# Reshaping a nanobody against a DUF721 protein

The surface covered by this nanobody was mostly helical, with hydrophobic side chains set among glutamates and other polar groups. It belonged to a DUF721 domain-containing protein from a Chloroflexota bacterium. All structures and outcomes here were computed, and real molecules may behave differently.

Target: MRSVGAALPKALTSLGIARRTREAQALWLWPQVVGEPVARETRALKLTGGTLLVTASSPALAHQLHLERGMLIARLNERIGVPAVREIRFRQSSA

Starting nanobody: QVQLVESGGGLVQPGGSLRLSCVASGFLSSSSVINWFRQAPGKEREFVAGVVWRDGATYYADSVKGRFTVSRDDAKNTVYLQMNSLKPEDTGVYYCKRIRIRRGDSLWGQGTQVTVSS

Computed backbone of the complex, before any changes:
Amino acid sequence: MRSVGAALPKALTSLGIARRTREAQALWLWPQVVGEPVARETRALKLTGGTLLVTASSPALAHQLHLERGMLIARLNERIGVPAVREIRFRQSSA
Amino acid sequence: QVQLVESGGGLVQPGGSLRLSCVASGFLSSSSVINWFRQAPGKEREFVAGVVWRDGATYYADSVKGRFTVSRDDAKNTVYLQMNSLKPEDTGVYYCKRIRIRRGDSLWGQGTQVTVSS
């Protein structure tokens, strides 16, 4: 009885750590995937539920990034090693 | 090598018009964005207008909507900024900037001065 109960919390904790690790990897890899000049104009804020939220410094840039999102998703997931990113949403930053 | 060259700036009275040009010496691909920025003395550079090369979509800062129009001539690798109903607050150095998403690069022009003064 006791051994079964203890195993479940550890398994759930390991899955949560793995998920948070892949989410952090996506944010860290964004500048490498888009290159430094584009990275300076953008910011990857979070990956939640497979959706990566990215802000861009202008609406034209946000639109063009949206048009390229399939390529960007593929490059991110190739480097992460699993299909962690399923969608990217691009928004203009208020600054 | 590859350059962006702005031209068409000058001195104009309030209510007047100017047409700026941004000529790119390199190829403009479908992944290119061309933005116009401006910088007034003592202020930070701010977005004015832009065009997405792939589908021709254009965007404008609220302060210039209805007065400024971005257009392009693909054959000449040129982006234009038509500025109508100019105001003193439009004064500044106007820059074009090219961003290429697939190449991961960007390039600024040298700027052209626009002065709106009575």
């Amino acid at each position: 009885m006791r051994s079964v109960g203890a195993a479940l919390p550890k398994a759930l904790t390991s899955l949560g750590i793995a998920r948070r690790t892949r989410e952090a990897q996506a944010l860290w890899l964004w500048p490498q995937v888009v290159g430094e000049p584009v990275a300076r104009e953008t910011r990857a804020l979070k990956l939640t539920g497979g959706t990566l939220l990215v802000t861009a410094s202008s609406p034209a840039l946000a639109h063009q990034l949206h048009l390229e999102r399939g390529m960007l998703i593929a490059r991110l997931n190739e480097r992460i090693g699993v299909p962690a990113v399923r969608e990217i949403r691009f928004r203009q930053s208020s600054a | 090598q590859v350059q962006l060259v702005e031209s068409g700036g000058g001195l104009v009275q309030p209510g007047g018009s100017l047409r700026l040009s941004c000529v790119a010496s390199g190829f403009l691909s479908s992944s290119s964005v061309i933005n116009w920025f401006r910088q007034a003395p003592g202020k930070e550079r701010e977005f004015v207008a832009g065009v997405v090369w792939r589908d021709g979509a254009t965007y404008y800062a609220d302060s210039v909507k209805g007065r400024f129009t971005v257009s392009r001539d693909d054959a000449k690798n040129t982006v234009y900024l038509q500025m109508n109903s100019l105001k003193p607050e439009d004064t500044g150095v106007y820059y074009c900037k090219r961003i290429r998403i697939r190449r991961g690069d960007s390039l600024w022009g040298q700027g052209t001065q626009v002065t709106v003064s009575s």

Residues were numbered sequentially along each chain, with no antibody scheme. Each mutant was built on and compared with the reference, the best design up to that point. Changes name binder residues, and the partners they touch are the target's.

## 1. R54G, A57P, I99L

In CDR2, R54 lay against target L67 and hydrogen-bonded to its backbone, while A57 grazed H63. In CDR3, I99 rested on L61. The modelled interaction got weaker. P57 leaned on H63 and L99 spread across P37, V38 and L61, but G54 made no lasting contact and binder D55 lost its hydrogen bond to H63. The CDR2 losses may have outweighed the extra packing.

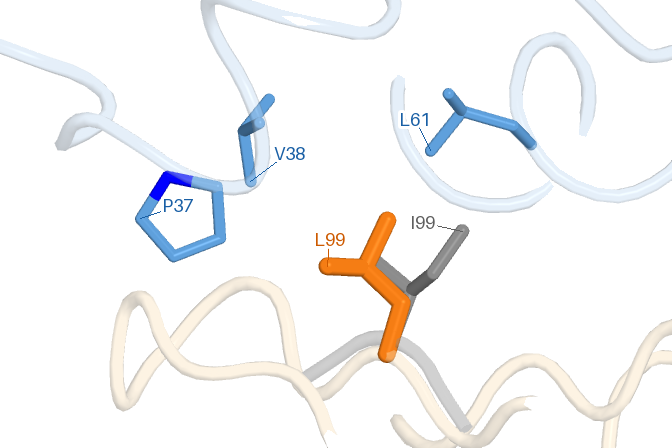
I99L beside target P37, V38 and L61, with the old side chain gray, the new one orange and target residues blue, as in all close-ups. Only one of the repeated predictions is pictured each time, with dashes for its possible hydrogen bonds; the text follows the consensus of the predictions, so the two can differ.

## 2. V52L, S106G

V52 of CDR2 sat against target A60, H63 and Q64, and S106 of CDR3 brushed P37. This pair was predicted to weaken binding. L52 kept the same partners and G106 still brushed P37, but binder R54 and D55 lost their hydrogen bonds. The longer leucine may have nudged CDR2 out of place.

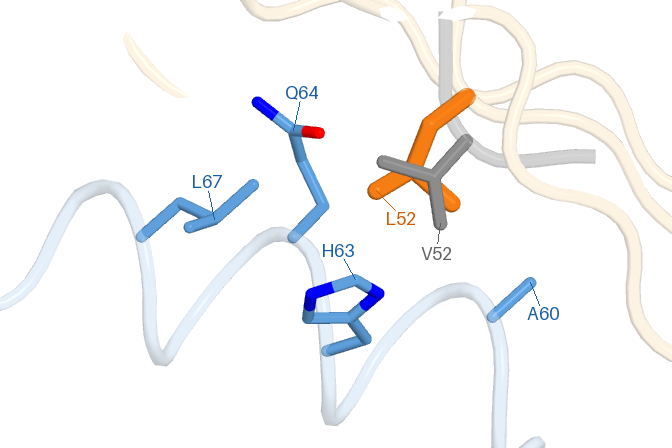
V52L with target A60, H63, Q64 and L67.

## 3. R102A, G104Y

Both changes fell in CDR3, where R102 formed a salt bridge with target E68 and G104 skimmed V34, G35, P37 and V38. The modelled interface deteriorated. Y104 settled on V34 and G35 and hydrogen-bonded to R75, which apparently did not repay the lost salt bridge and the hydrogen bonds lost by binder S30 and R54.

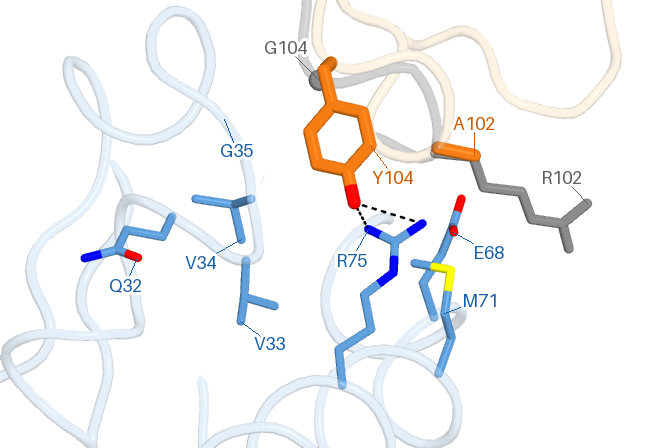
G104Y and R102A near target V34, G35, E68 and R75.

## 4. V52L, R102I

Leucine again replaced the valine against target A60, H63 and Q64, while isoleucine replaced the arginine paired with E68. Predicted binding weakened sharply, and the nanobody could not be placed reliably. Crowding at 52 and the loss of charge at 102 may have compounded each other.

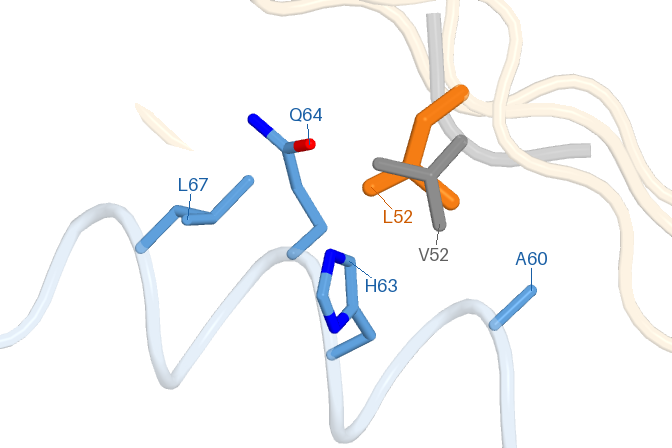
V52L among target A60, H63, Q64 and L67.

## 5. S32L, D55E, S106R

S32 of CDR1 lightly touched target Q64, D55 hydrogen-bonded to H63, and S106 brushed P37. The modelled interaction became far weaker, with no trustworthy pose. All the new side chains were larger, so crowding was plausible, but no contacts were available to confirm it.

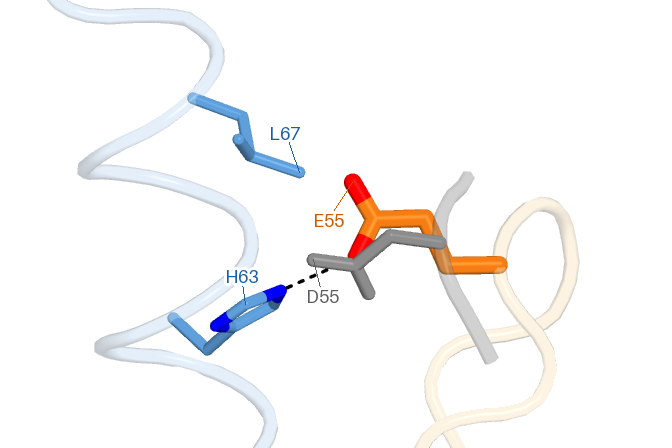
D55E beside target H63 and L67.

## 6. R54Y, D55E, R102H

R54 held target L67, D55 bonded to H63, and R102 paired with E68. Predicted binding stayed about level, so the reference remained. Y54 and H102 contributed little contact, but E55 kept the H63 bond and reached L67, while binder S32, K97 and I101 gained packing. These gains perhaps offset the losses, and glutamate at 55 was evidently tolerable in this setting.

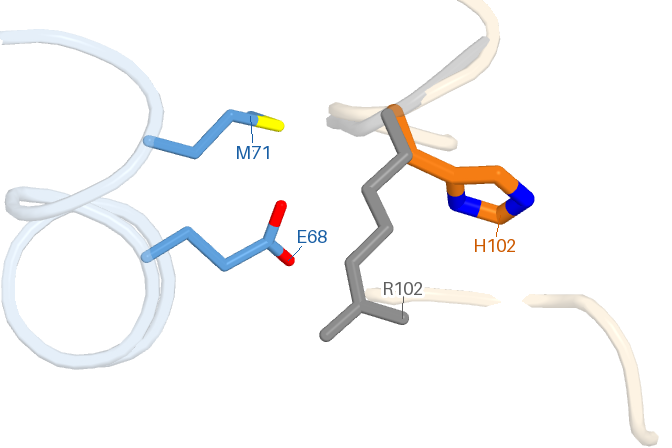
R102H near target E68 and M71.

## 7. S31G, R100Q, R102N

S31 of CDR1 grazed target Q64 and E68, R100 of CDR3 grazed V38, and R102 supplied the salt bridge to E68. The result was a weaker modelled interaction. G31 remained marginal, Q100 had no stable partner, and N102 rested on M71. The missing charge pair was a likely cost, though it was not isolated.

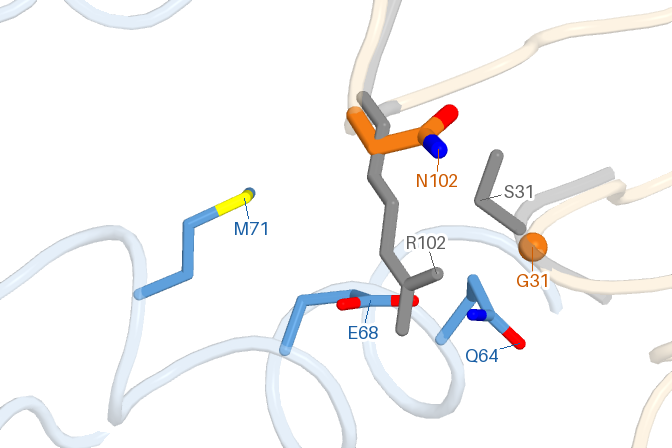
R102N and S31G with target Q64, E68 and M71.

## 8. V52Y, G104Q

V52 nestled against target A60, H63 and Q64, while G104 skimmed the stretch from V34 to V38. The modelled interface deteriorated badly, leaving the pose uncertain. Tyrosine may have been too large for the valine's space, and glutamine may have restricted a turn that relied on glycine.

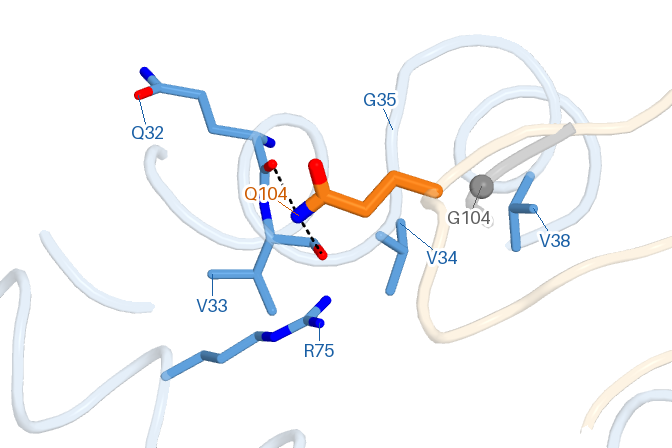
G104Q near target V34, G35, V38 and R75.

## 9. V33A, V52R, S106R

V33 of CDR1 covered target A60, L61 and Q64, V52 adjoined it on A60, H63 and Q64, and S106 brushed P37. These changes were predicted to weaken binding greatly, and no dependable pose emerged. Trimming one central valine and replacing the other with a long, charged side chain probably spoiled the fit.

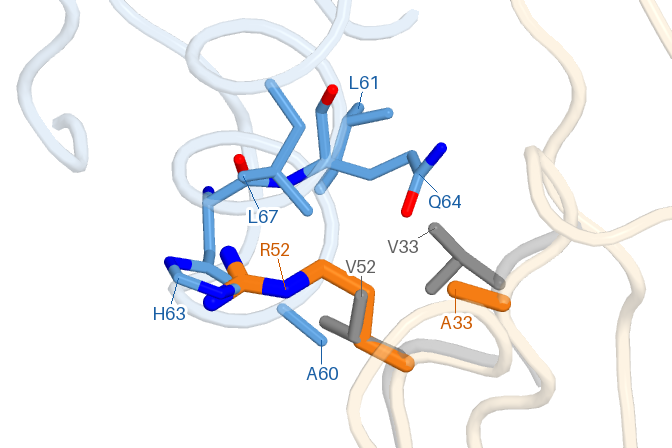
V52R and V33A, laid onto the reference pose, with target A60, L61, H63 and Q64.

## 10. I34T, I99F, S106A

I34 of CDR1 had no regular target partner, I99 rested on L61, and S106 brushed P37. The modelled interaction got stronger, and this mutant became the reference.

F99 spanned V38, E41 and L61, A106 settled onto P37, and T34 stayed out of contact. Binder R102 also reached M71 and made a backbone hydrogen bond with R75, although S30 lost its bond to Q64. The ring probably filled the space between target helices better, but the changes shared the credit.

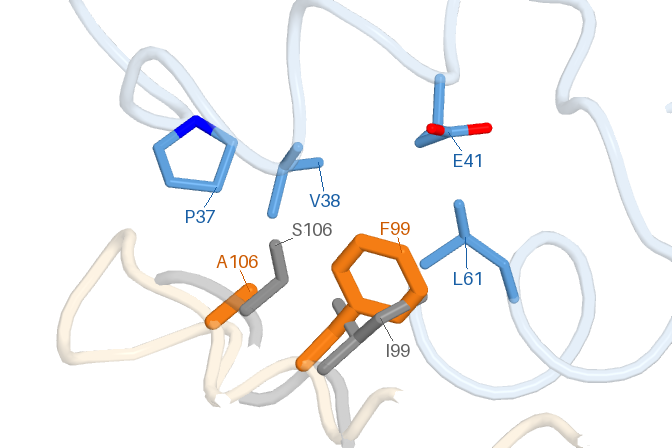
I99F and S106A with target P37, V38, E41 and L61.

## 11. V33T, F99L

V33 covered target A60, L61 and Q64, and F99 spanned V38, E41 and L61. Binding was predicted to weaken. T33 hydrogen-bonded to Q64 but left A60 and L61, L99 only grazed its neighbours, and binder N35 lost its hydrogen bond to S58. Leucine seemed to fill the site less well than the ring.

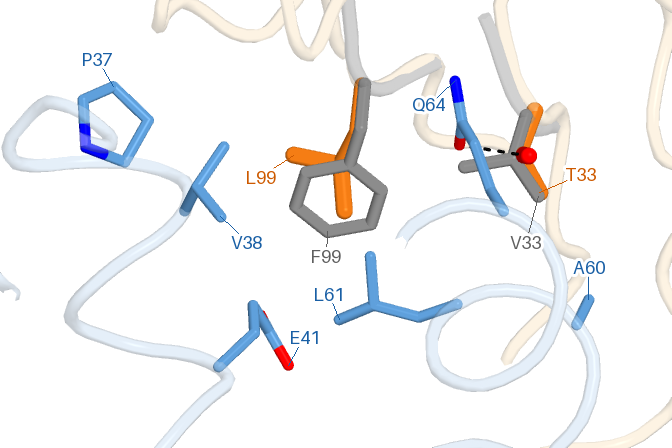
F99L and V33T with target V38, E41, A60, L61 and Q64.

## 12. V33L, Y59E, R102L

V33 lay on target A60, L61 and Q64. In CDR2, Y59 covered P59, A60 and H63, hydrogen-bonding to the histidine, while R102 engaged E68, M71 and R75. The modelled interaction got much weaker, and no credible placement remained. Losing an aromatic platform and a salt bridge while enlarging a central residue offered several possible causes.

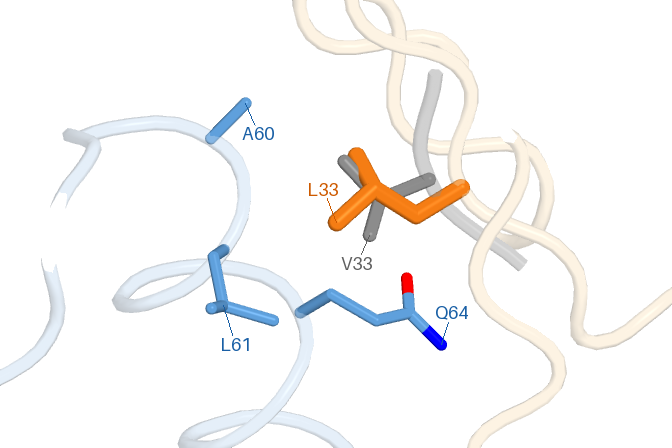
V33L beside target A60, L61 and Q64.

## 13. Y59F, D105Y

Y59 offered target H63 both its ring and its hydroxyl, and D105 of CDR3 skimmed P37 and V38. The modelled interface deteriorated markedly. F59 preserved the packing but could not hydrogen-bond to H63. Y105 only brushed P37, and binder R102 let go of M71 and R75. Either the missing hydroxyl or a disturbed CDR3 could have been responsible.

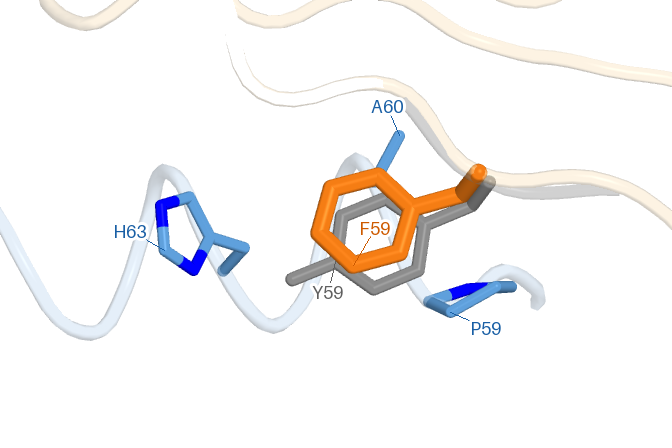
Y59F with target P59, A60 and H63.

## 14. V33T, A57S

V33 covered target A60, L61 and Q64, and A57 grazed H63. This pair was predicted to strengthen binding and was carried forward. T33, similar in shape to valine, kept the same partners, and S57 still only grazed H63, so the contacts did not explain the gain. The result did suggest that F99L had been the liability in mutant 11.

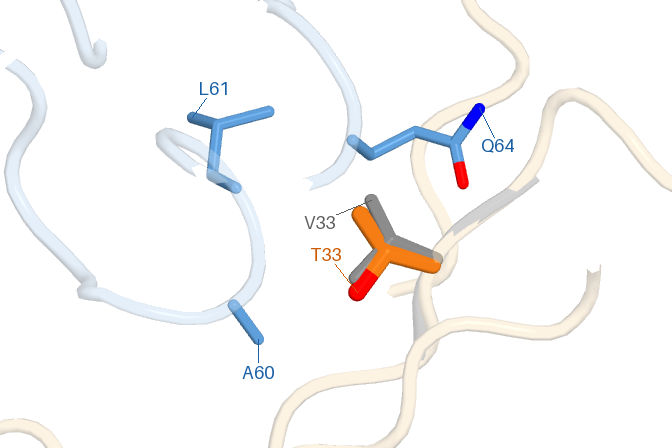
V33T against target A60, L61 and Q64.

## 15. S30H, W53Q, R100N

S30 of CDR1 and W53 of CDR2 each lightly touched target Q64, and R100 had no consistent partner. The modelled interface improved, making this the new reference. H30 restored the backbone hydrogen bond with Q64, and binder S31 gained a bond to E68, while Q53 and N100 remained peripheral. A better-seated CDR1 was a plausible reason.

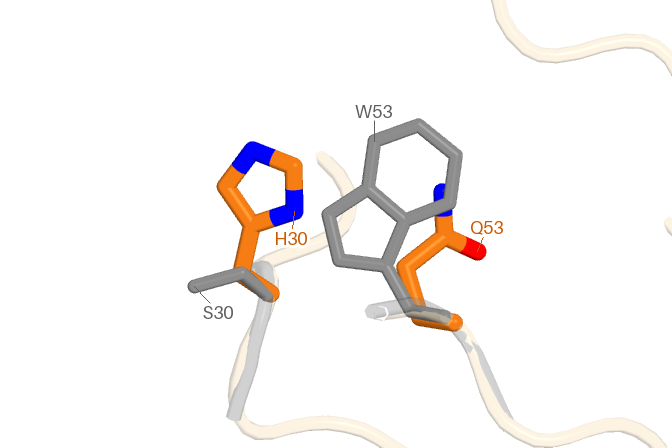
S30H and W53Q, with no target residue near enough to be drawn.

## 16. T33S, R54G, F99Y

T33 covered target A60, L61 and Q64, R54 lay on L67, and F99 spanned V38, E41 and L61. The modelled interaction was essentially unchanged, and the reference stood. Y99 added P37 and hydrogen-bonded to E41, while G54 made a backbone bond with Q64. However, S33 left L61 and binder K97 lost its salt bridge to E41, so gains and losses seemed to cancel.

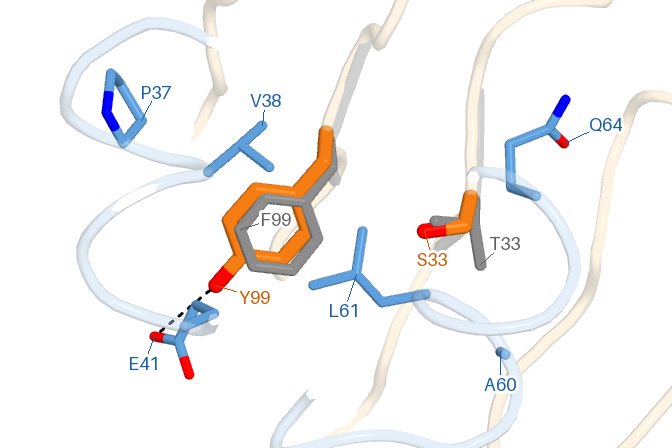
F99Y and T33S with target P37, V38, E41, L61 and Q64.

## 17. R54H, I101L, G104P

R54 lay on target L67. In CDR3, I101 rested along Q64, L65 and E68, and G104 skimmed V34 through P37. Predicted binding fell steeply. H54 and L101 kept the old partners, L101 added V38, and P104 met G35, but binder T33 lost L61 and R102 lost its bond with R75. Proline may have strained the loop, although the contacts hardly explained so large a drop.

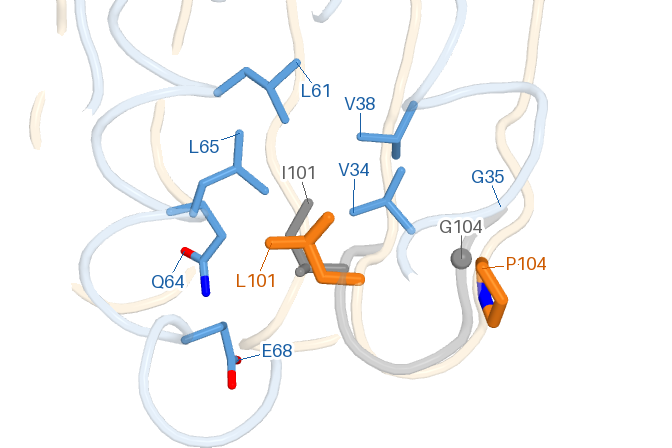
I101L and G104P with target G35, V38, Q64, L65 and E68.

## 18. V52Y, R54K, F99Y

V52 sat on target A60 and H63, R54 on L67, and F99 across V38, E41 and L61. A far weaker modelled interaction followed. Y52 shifted to L67, K54 lost steady contact, and Y99 bonded to E41 and Q64 but left V38. Binder D55 lost its H63 bond, and framework R45 its salt bridge to E41. Since Y99 had been tolerated in mutant 16, bulk at 52 was the likelier cause.

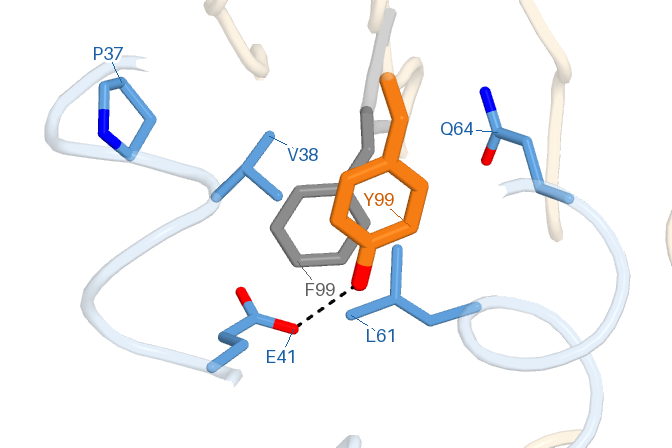
F99Y with target V38, E41, L61 and Q64.

## 19. S32G, T33H, D55F

S32 grazed target Q64, T33 covered A60, L61 and Q64, and D55 hydrogen-bonded to H63. The modelled interface deteriorated severely, and the nanobody's position became unreliable. Histidine probably crowded the central site, and phenylalanine could not replace the aspartate's hydrogen bond.

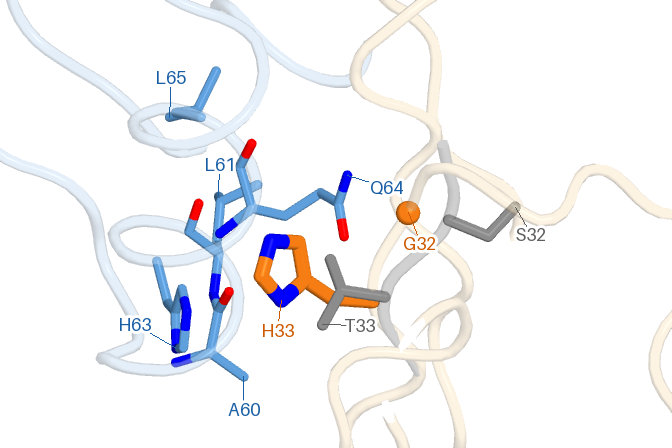
T33H and S32G, laid onto the reference pose, with target A60, L61 and Q64.

## What this target wants

Mutant 15 was the best design, with a confidently modelled interface and far stronger predicted binding than the start. It carried S30H, V33T, I34T, W53Q, A57S, I99F, R100N and S106A.

Final nanobody: QVQLVESGGGLVQPGGSLRLSCVASGFLSHSSTTNWFRQAPGKEREFVAGVVQRDGSTYYADSVKGRFTVSRDDAKNTVYLQMNSLKPEDTGVYYCKRFNIRRGDALWGQGTQVTVSS

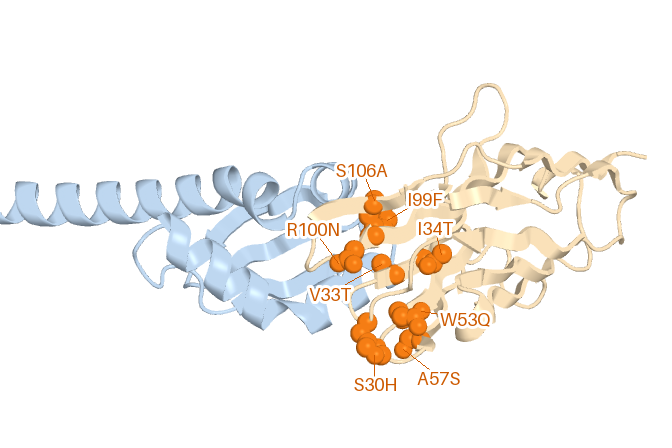
The final complex, with the target pale blue, the binder pale orange and side chains that differ from the start as orange spheres.

The predictions favored compact, branched side chains around target A60: threonine at binder position 33 and valine at 52. Between the helices they favored an aromatic ring at 99, over V38 and L61, with I101 along Q64 and L65 and a small alanine at 106 against P37.

Polar contacts surrounded this core. Binder Y59 and D55 bonded to H63, and H30 and S31 to Q64 and E68. The target's glutamates were met by positive charges, R45 and K97 at E41 and R102 at E68. Binder N35 and F47, which were never varied, held the edge at S58 and P59.

Because changes always came in groups, the warnings are inferences. The predictions argued against enlarging 52, adding bulk at 33, putting leucine at 99 or arginine at 106, and replacing Y59 or G104. Arginine was the safest choice at 102, although one histidine mutant held level. Above all, they favored a snug centre with its surrounding polar bonds intact.